Q: What is the target, and where does the binder sit?

A: It is an ester cyclase from Deinococcus malanensis, possibly just one domain. The binder, a nanobody, meets a patch of helices, strands and loops. Nothing here is measured: every structure and effect on binding is a prediction.

Q: The target sequence is MTGTLEQTQSMATREFMGRYAQALQGPKTPERLNELIADDTLLRHIAEAEAALPGYTIDVEDLVIEGSKAVLRGRLCGVQRGEFHGVPPTGREVNVPIFVMYDVQNGRITRHWMMLDTLAMMQQLGVVSA

The starting nanobody is QVQLVESGGGLVQPGGSLRLSCAASGFTIDNYIMAWFRQAPGKEREGVSWLLVGYGVTTYVDSVKDRFTISRHNANNTVYLQMNMLKPEDTAIYYCAALLDYSVDSSGLPSEYWGQGTQVTVSS

Backbone model:
């Protein structure tokens, strides 16, 4: 059984992650994202993903919360309409597994650890052959 | 200090060969997709070859397939592009890039590093 403080932190973290996941389903403007994210590296990763896959989503499959930490298991989904790592726009659909762990402090993400299946993404984009 | 330094460019006749090198310092290439890009005069920079270092997988655009080979040397943090059967249309500045491979823990790692480029000229 968690203590009252940790239980309160976990509830706040879960509420934040709900708002964050919802924000990722819609427009990803700098104004919107800066309200939720203090981690500059995460902001860059989102901007890069949005440039390559405009309107991409994270389909959440599982969410594990403990205190100020959250682990998201899900899928990154989108259609490539911009350049990605030198690959010209293909119009192909991407749907790949992703895991992200977050630290949440003062209502904003302060740090993240991300892994996704980059090989599967490159294969789905047809980089290995056309 | 983080650096990618290309070398091995030059003037070569059609049908000739060159081997480009890209030496990385200040970081390990293991967390990156190492890539070669090229930019011909008046054109946009385009990717030509990729090495997914963590997977050991290589790939190429169709126009250089079977002529170019990207590789790495054991433990020397260096990537190569062997270019054979060179054509005038291969003339360009060639850039080495390190592009973040999200299959590893990418927290705190820069999304990309770029070299300064090396000129390859294929002409009679």
């Amino acid at each position: 059984m968690t203590g009252t403080l940790e239980q309160t932190q976990s509830m706040a973290t879960r509420e934040f992650m709900g708002r964050y996941a919802q924000a990722l389903q819609g427009p990803k403007t700098p104004e919107r994202l800066n309200e939720l994210i203090a981690d500059d590296t995460l902001l860059r990763h989102i901007a890069e993903a949005e440039a390559a896959l405009p309107g991409y989503t994270i389909d959440v499959e599982d969410l594990v919360i403990e205190g100020s930490k959250a682990v998201l298991r899900g899928r990154l989904c989108g259609v490539q309409r911009g350049e990605f790592h030198g690959v010209p726009p293909t119009g192909r659909e991407v749907n790949v597994p992703i895991f992200v762990m977050y630290d949440v402090q003062n209502g904003r993400i302060t740090r993240h650890w991300m892994m996704l299946d980059t090989l599967a993404m490159m294969q789905q984009l047809g980089v290995v052959s056309a | 200090q983080v650096q990618l330094v290309e070398s091995g460019g030059g003037l070569v006749q059609p049908g000739g060969s060159l081997r480009l090198s890209c030496a990385a310092s200040g970081f390990t290439i293991d967390n990156y997709i190492m890539a070669w890009f090229r930019q011909a005069p008046g054109k946009e920079r385009e990717g030509v070859s990729w090495l997914l270092v963590g997977y050991g997988v290589t790939t190429y655009v169709d126009s250089v397939k079977d002529r170019f080979t990207i590789s790495r040397h054991n433990a020397n943090n260096t990537v190569y592009l062997q270019m054979n059967m060179l054509k005038p249309e291969d003339t360009a500045i060639y850039y080495c890039a390190a592009l973040l491979d999200y299959s590893v823990d990418s927290s705190g790692l820069p999304s990309e590093y770029w070299g300064q480029g090396t000129q390859v000229t294929v002409s009679s």

How are residues identified?

A: Numbering is sequential along each chain, with no antibody scheme. Edits are always the binder's, and the residues they touch are the target's.

Q: Would T28N/L52F/S106T be expected to raise or lower binding? Thr28 in CDR1 has no steady contact, Leu52 in CDR2 rests on Leu119, and Ser106 in CDR3 hydrogen-bonds to Met114's backbone.

A: Probably neither, so the start remains the current lead. Phe52 covers Thr118, Leu119, Met122 and Val128, and Thr106 adds a backbone bond to Met114. Binder Asp101 loses its bond to Thr118, perhaps offsetting the gains.

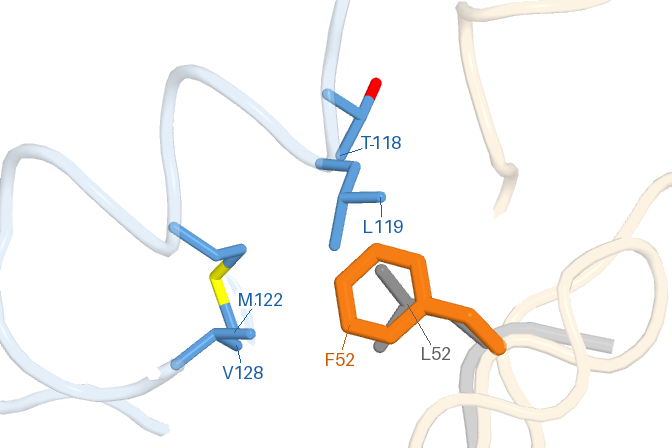
L52F near target Thr118, Leu119, Met122 and Val128, with the old side chain gray, the new orange and the target blue. Each close-up shows one of several predicted models, with close polar atoms joined by dashes; the text follows the consensus of the predictions, so the two can differ.

Q: Is L52I/L99Y/V104F predicted to bind worse? Besides Leu52, it replaces CDR3's Leu99, which lies against His85, and Val104, which grazes Met114 and Met115.

A: Yes. Ile52 trades Leu119 for Met122, while Tyr99 and Phe104 reach nothing new. Binder Leu100 loses its backbone bond to His85, possibly displaced by its bulkier neighbour.

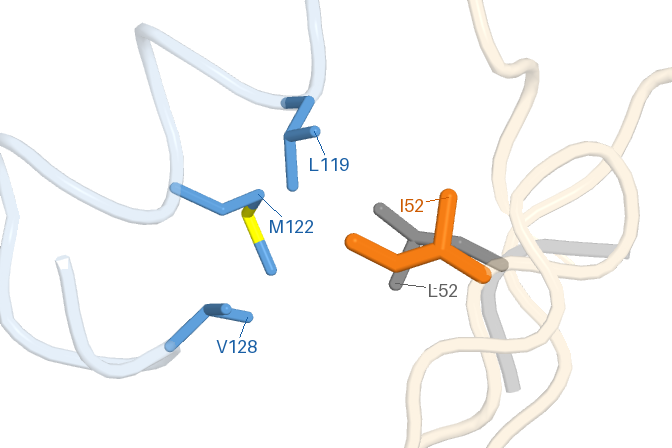
L52I near target Leu119, Met122 and Val128.

Q: Does I33V/Y102W/S111T hold on more tightly in the prediction? Ile33 skims His85 and Thr118. CDR3's Tyr102 nestles against His45, Met114 and Leu116, and both it and Ser111 hydrogen-bond to Glu48.

A: Seemingly not; its grip loosens. Val33 changes little. Trp102 reaches Ala49, Phe84 and Met121 but leaves His45, and both bonds to Glu48 vanish. Extra greasy contact may not repay abandoning that carboxylate.

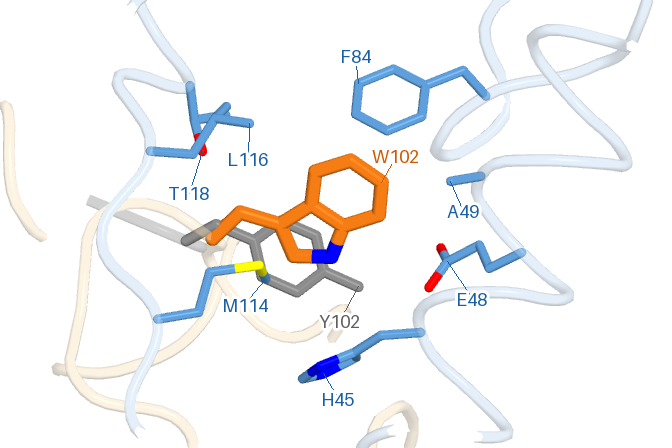
Y102W near target His45, Glu48, Phe84 and Leu116.

Q: What does Y55H/S106T/E112K do to predicted binding? CDR2's Tyr55 leans on Leu119, Ser106 bonds to Met114, and CDR3's Glu112 has no stable partner.

A: It strengthens it, making this the current lead. His55 keeps Leu119, Thr106 loses steady contact, and Lys112 brushes His85. Swapping an acid for a base might suit a site bearing Glu48 and Glu83, but no edit is isolated.

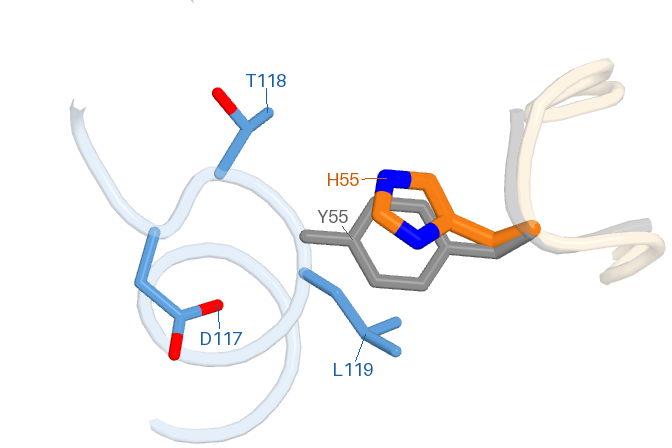
Y55H near target Asp117, Thr118 and Leu119.

Q: Should L52F/D105P raise or lower computed binding? Leu52 touches Leu119, and CDR3's Asp105 touches Trp113.

A: Raise it, most likely, and both edits carry forward. Phe52 again spreads across the hydrophobic patch, Pro105 meets Met115, and binder Thr106 gains a backbone bond to Met114. Proline may stiffen the loop helpfully. The earlier Phe52 design only tied, so the ring cannot take sole credit.

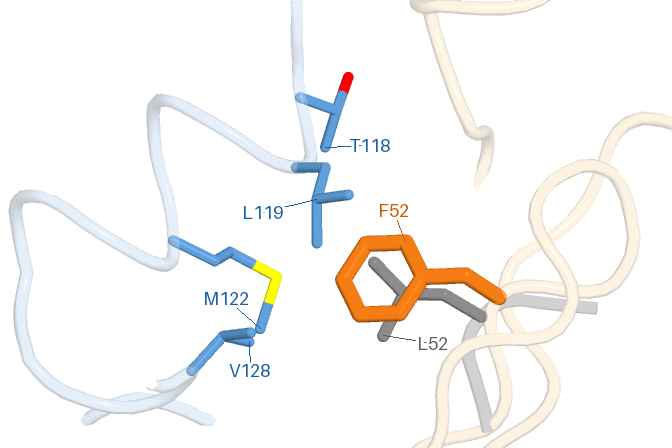
L52F near target Thr118, Leu119, Met122 and Val128.

Q: Is D30S/V53I/G54R a weaker binder in the prediction? These CDR1 and CDR2 positions have no lasting target contact.

A: No, it is better, and becomes the current lead. The new residues make no steady contact either, and binder Ser103 and Thr106 lose some hydrogen bonds. The contacts don't explain the gain.

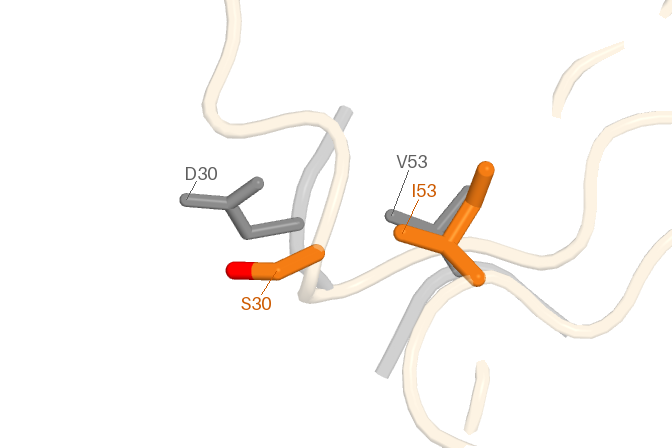
D30S and V53I, with no target residue close enough to draw.

Q: Is Y102N/L109I/S111N expected to grip more tightly? Tyr102 fits against His45, Met114 and Leu116, Leu109 grazes Thr41 and His45, and Ser111 bonds to Glu48.

A: No, more loosely. Ile109 changes little, and Asn111 bonds to both His45 and Glu48. Asn102 keeps its backbone bonds but loses His45 and Met114, suggesting it is too small to replace the ring.

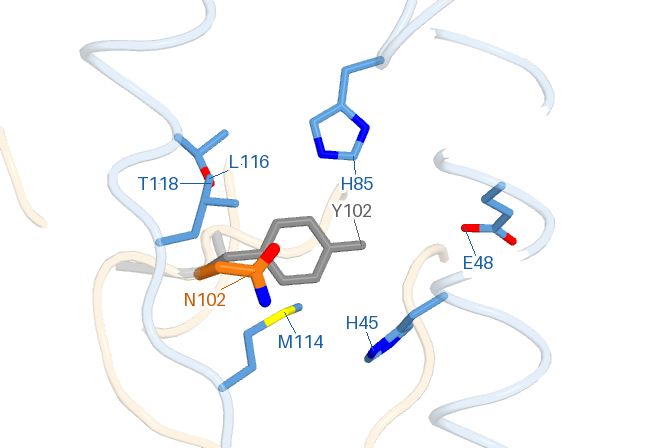
Y102N near target His45, Met114 and Leu116.

Q: What is the predicted consequence of L99E/P105I? Leu99 sits against His85, and Pro105 against Met115.

A: Binding becomes much weaker. Both contacts survive, and Glu99 even hydrogen-bonds to His85, but binder Leu100 loses its backbone bond there. Burying a charge or freeing the loop could outweigh the new bonds from binder Tyr102 and Thr106.

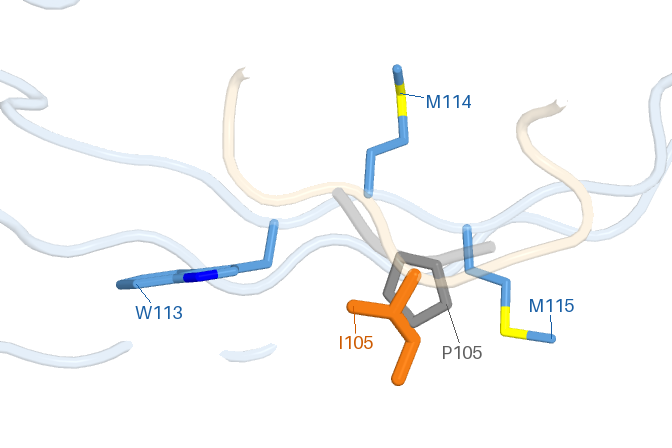
P105I near target Trp113, Met114 and Met115.

Q: Which way would L100T/P105F/S107M move predicted binding? Leu100's backbone bonds to His85, and Pro105 touches Met115. Ser107 bonds to Arg111 and His112's backbone while resting on Trp113.

A: Down, most likely. Thr100 keeps its bond, Phe105 shifts to Trp113, and Met107 has no steady contact. Losing the serine hydroxyl plausibly loosens the loop from this strand.

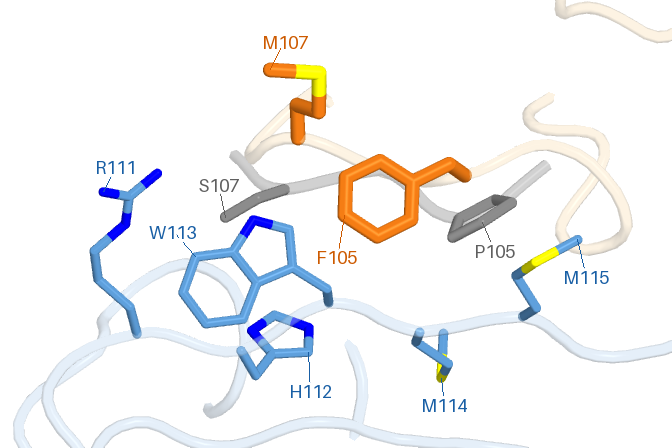
S107M and P105F near target Arg111, His112, Trp113 and Met115.

Q: Does D101L/S103V/S111K come out worse in modelled binding? Asp101 skims Thr118, Ser103 pairs backbones with Leu116, and Ser111 bonds to Glu48.

A: Yes, far worse. The binder finds no reliable placement, so new contacts are unknown. Larger residues may crowd the two serine positions.

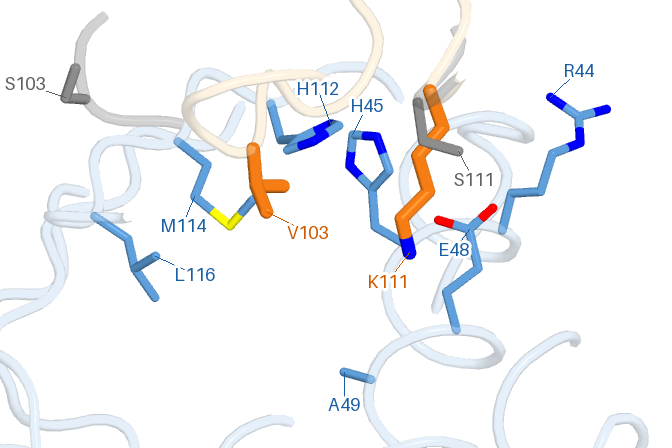
S103V and S111K laid onto the earlier design's pose, near target His45, Glu48 and Leu116.

Q: Would T59D/L99K/K112S tighten the predicted hold? CDR2's Thr59 bonds to Val127's backbone and touches Val127 and Val128. Leu99 meets His85, and Lys112 brushes Glu83 and His85.

A: Seemingly not; it loosens greatly, and the docking is again uncertain. Placing charges at two packing positions is a possible cause.

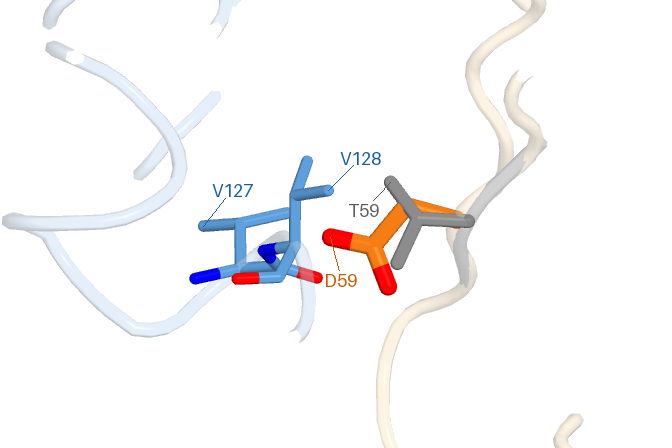
T59D laid onto the earlier design's pose, near target Val127 and Val128.

Q: How does S107M/S111R affect computed binding? Ser107 bonds to Arg111 and His112, and Ser111 to Glu48.

A: It weakens it. The binder's new Arg111 forms a salt bridge with Glu48, but Met107 merely lies against His112 and Trp113. The lost hydrogen bonds, or arginine's bulk, may cost more than the bridge returns.

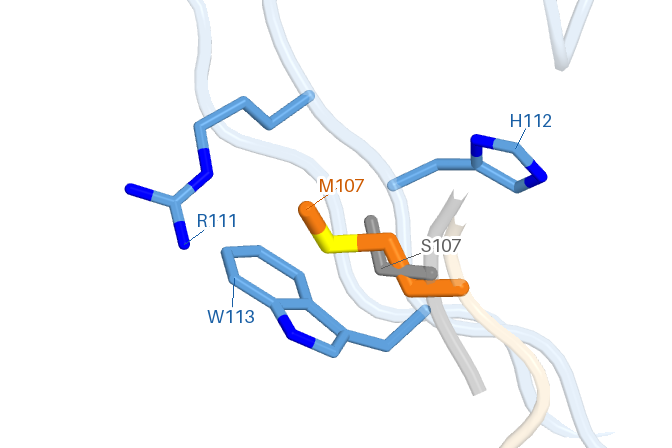
S107M near target Arg111, His112 and Trp113.

Q: Would W50F/L100N be expected to help or hurt binding? CDR2's Trp50 bonds to His85's backbone and touches Gly86, Met122 and Val127. Leu100's backbone also bonds to His85.

A: Hurt it, greatly. Asn100 keeps its bond, but Phe50, lacking the indole NH, loses His85, along with Gly86. Binder Gly47 also loses its backbone bond to Gly86, suggesting that this target loop is less well held.

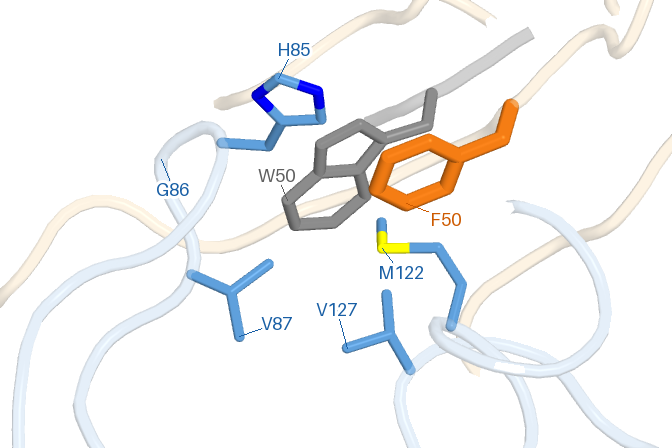
W50F near target His85, Gly86, Met122 and Val127.

Q: Is L99Y/S103A/S107R predicted to be worse? Leu99 touches His85, Ser103 pairs with Leu116, and Ser107 bonds to Arg111 and His112.

A: Yes, by a wide margin. Tyr99 and Ala103 keep those contacts, but Arg107 loses both bonds and sits near target Arg111, where like charges probably repel. Binder Gly47 and Leu100 also lose their backbone bonds.

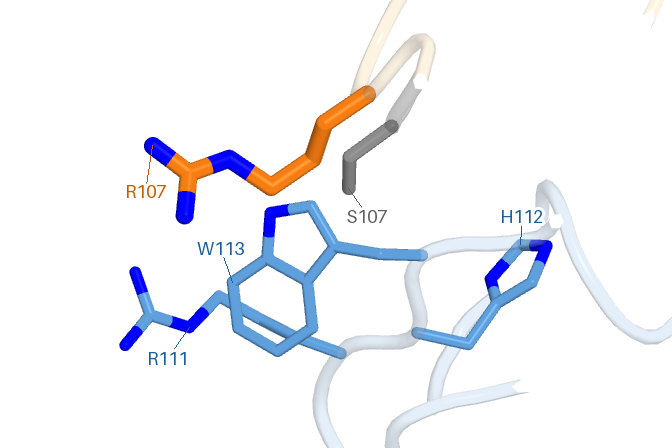
S107R near target Arg111, His112 and Trp113.

Q: Does W50F/V104I cling more tightly in the model? Trp50 holds His85 and Gly86, while Val104 just reaches Met114.

A: Seemingly not; the grip is far looser. Ile104 stays marginal, and the same bonds to His85 and Gly86 disappear. Two large drops sharing W50F implicate it, although it never appears alone.

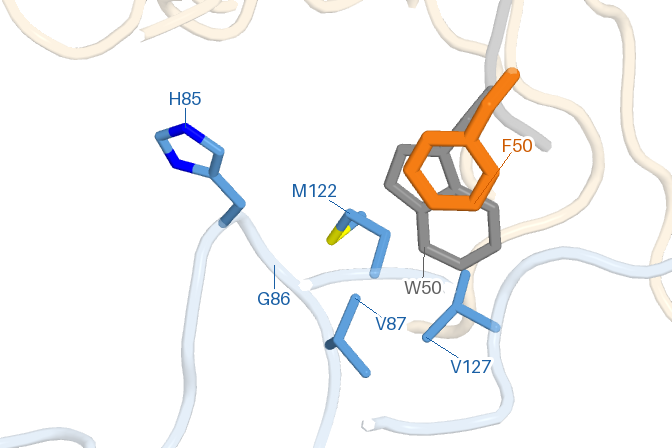
W50F near target His85, Gly86, Met122 and Val127.

Q: What follows for predicted binding from T106L/G108R? Thr106 skims His112, Trp113 and Met114, and Gly108 skims Thr41.

A: Essentially no change, so the current lead stays. Leu106 only grazes Met114. Arg108 lies against target Arg111, where packing perhaps balances repulsion.

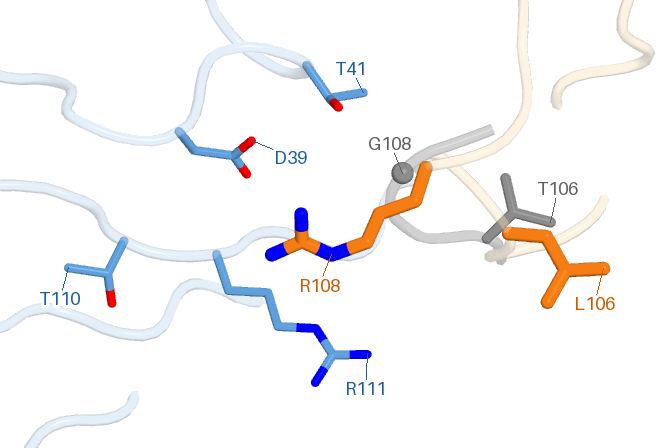
G108R and T106L near target Asp39, Thr41 and Arg111.

Q: Should T59N/T106Q/L109M lift or lower computed binding? Thr59 holds Val127 and Val128, Thr106 skims the strand around Trp113, and Leu109 grazes Thr41 and His45.

A: Lower it sharply. All three keep their contacts, and binder Ser103 regains bonds to Leu116 and Thr118, so the contact changes leave this drop unexplained.

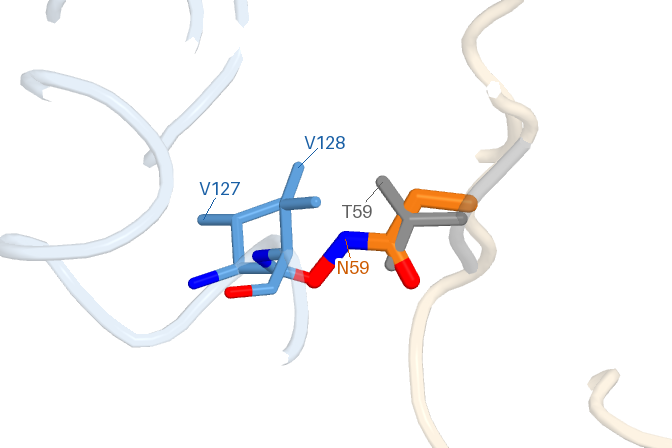
T59N near target Val127 and Val128.

Q: Which design is best overall?

A: The one carrying D30S/L52F/V53I/G54R/Y55H/D105P/S106T/E112K, predicted to bind far better than the start, with a confidently modelled interface.

Its sequence is QVQLVESGGGLVQPGGSLRLSCAASGFTISNYIMAWFRQAPGKEREGVSWLFIRHGVTTYVDSVKDRFTISRHNANNTVYLQMNMLKPEDTAIYYCAALLDYSVPTSGLPSKYWGQGTQVTVSS

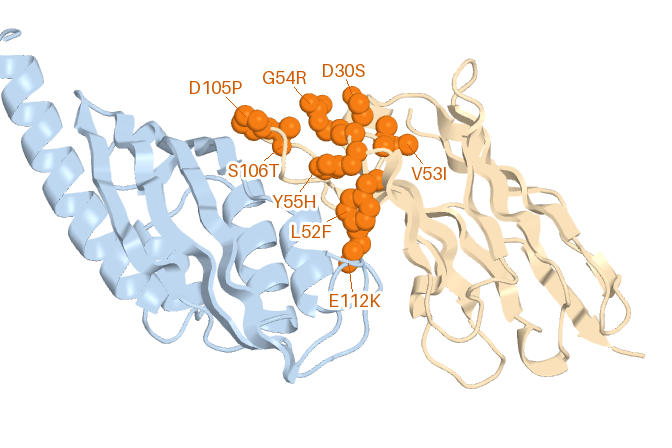
The final complex, with the target pale blue, the binder pale orange and side chains that differ from the start as orange spheres.

Q: What does this target want from a binder?

A: Edits always come in groups, so single-position preferences are inferences. The predictions favor Trp50 and Leu99 against the target's His85–Gly86 loop, supported by backbone bonds from binder Gly47 and Leu100. They favor Phe52 on the hydrophobic patch around target Leu119 and Met122, with Thr59 against Val127 and Val128.

In CDR3, they favor Tyr102 against His45, Met114 and Leu116, Ser103 pairing backbones with Leu116, and Pro105 beside Met115. Small hydroxyl side chains suit binder positions 107 and 111, bonding to target Arg111 and Glu48 respectively.

They disfavor losing Trp50's indole, resizing Tyr102, placing charges at binder positions 59 or 99, and putting long side chains at 107 or 111. A new hydrogen bond or salt bridge is no guarantee of better predicted binding when established contacts are lost.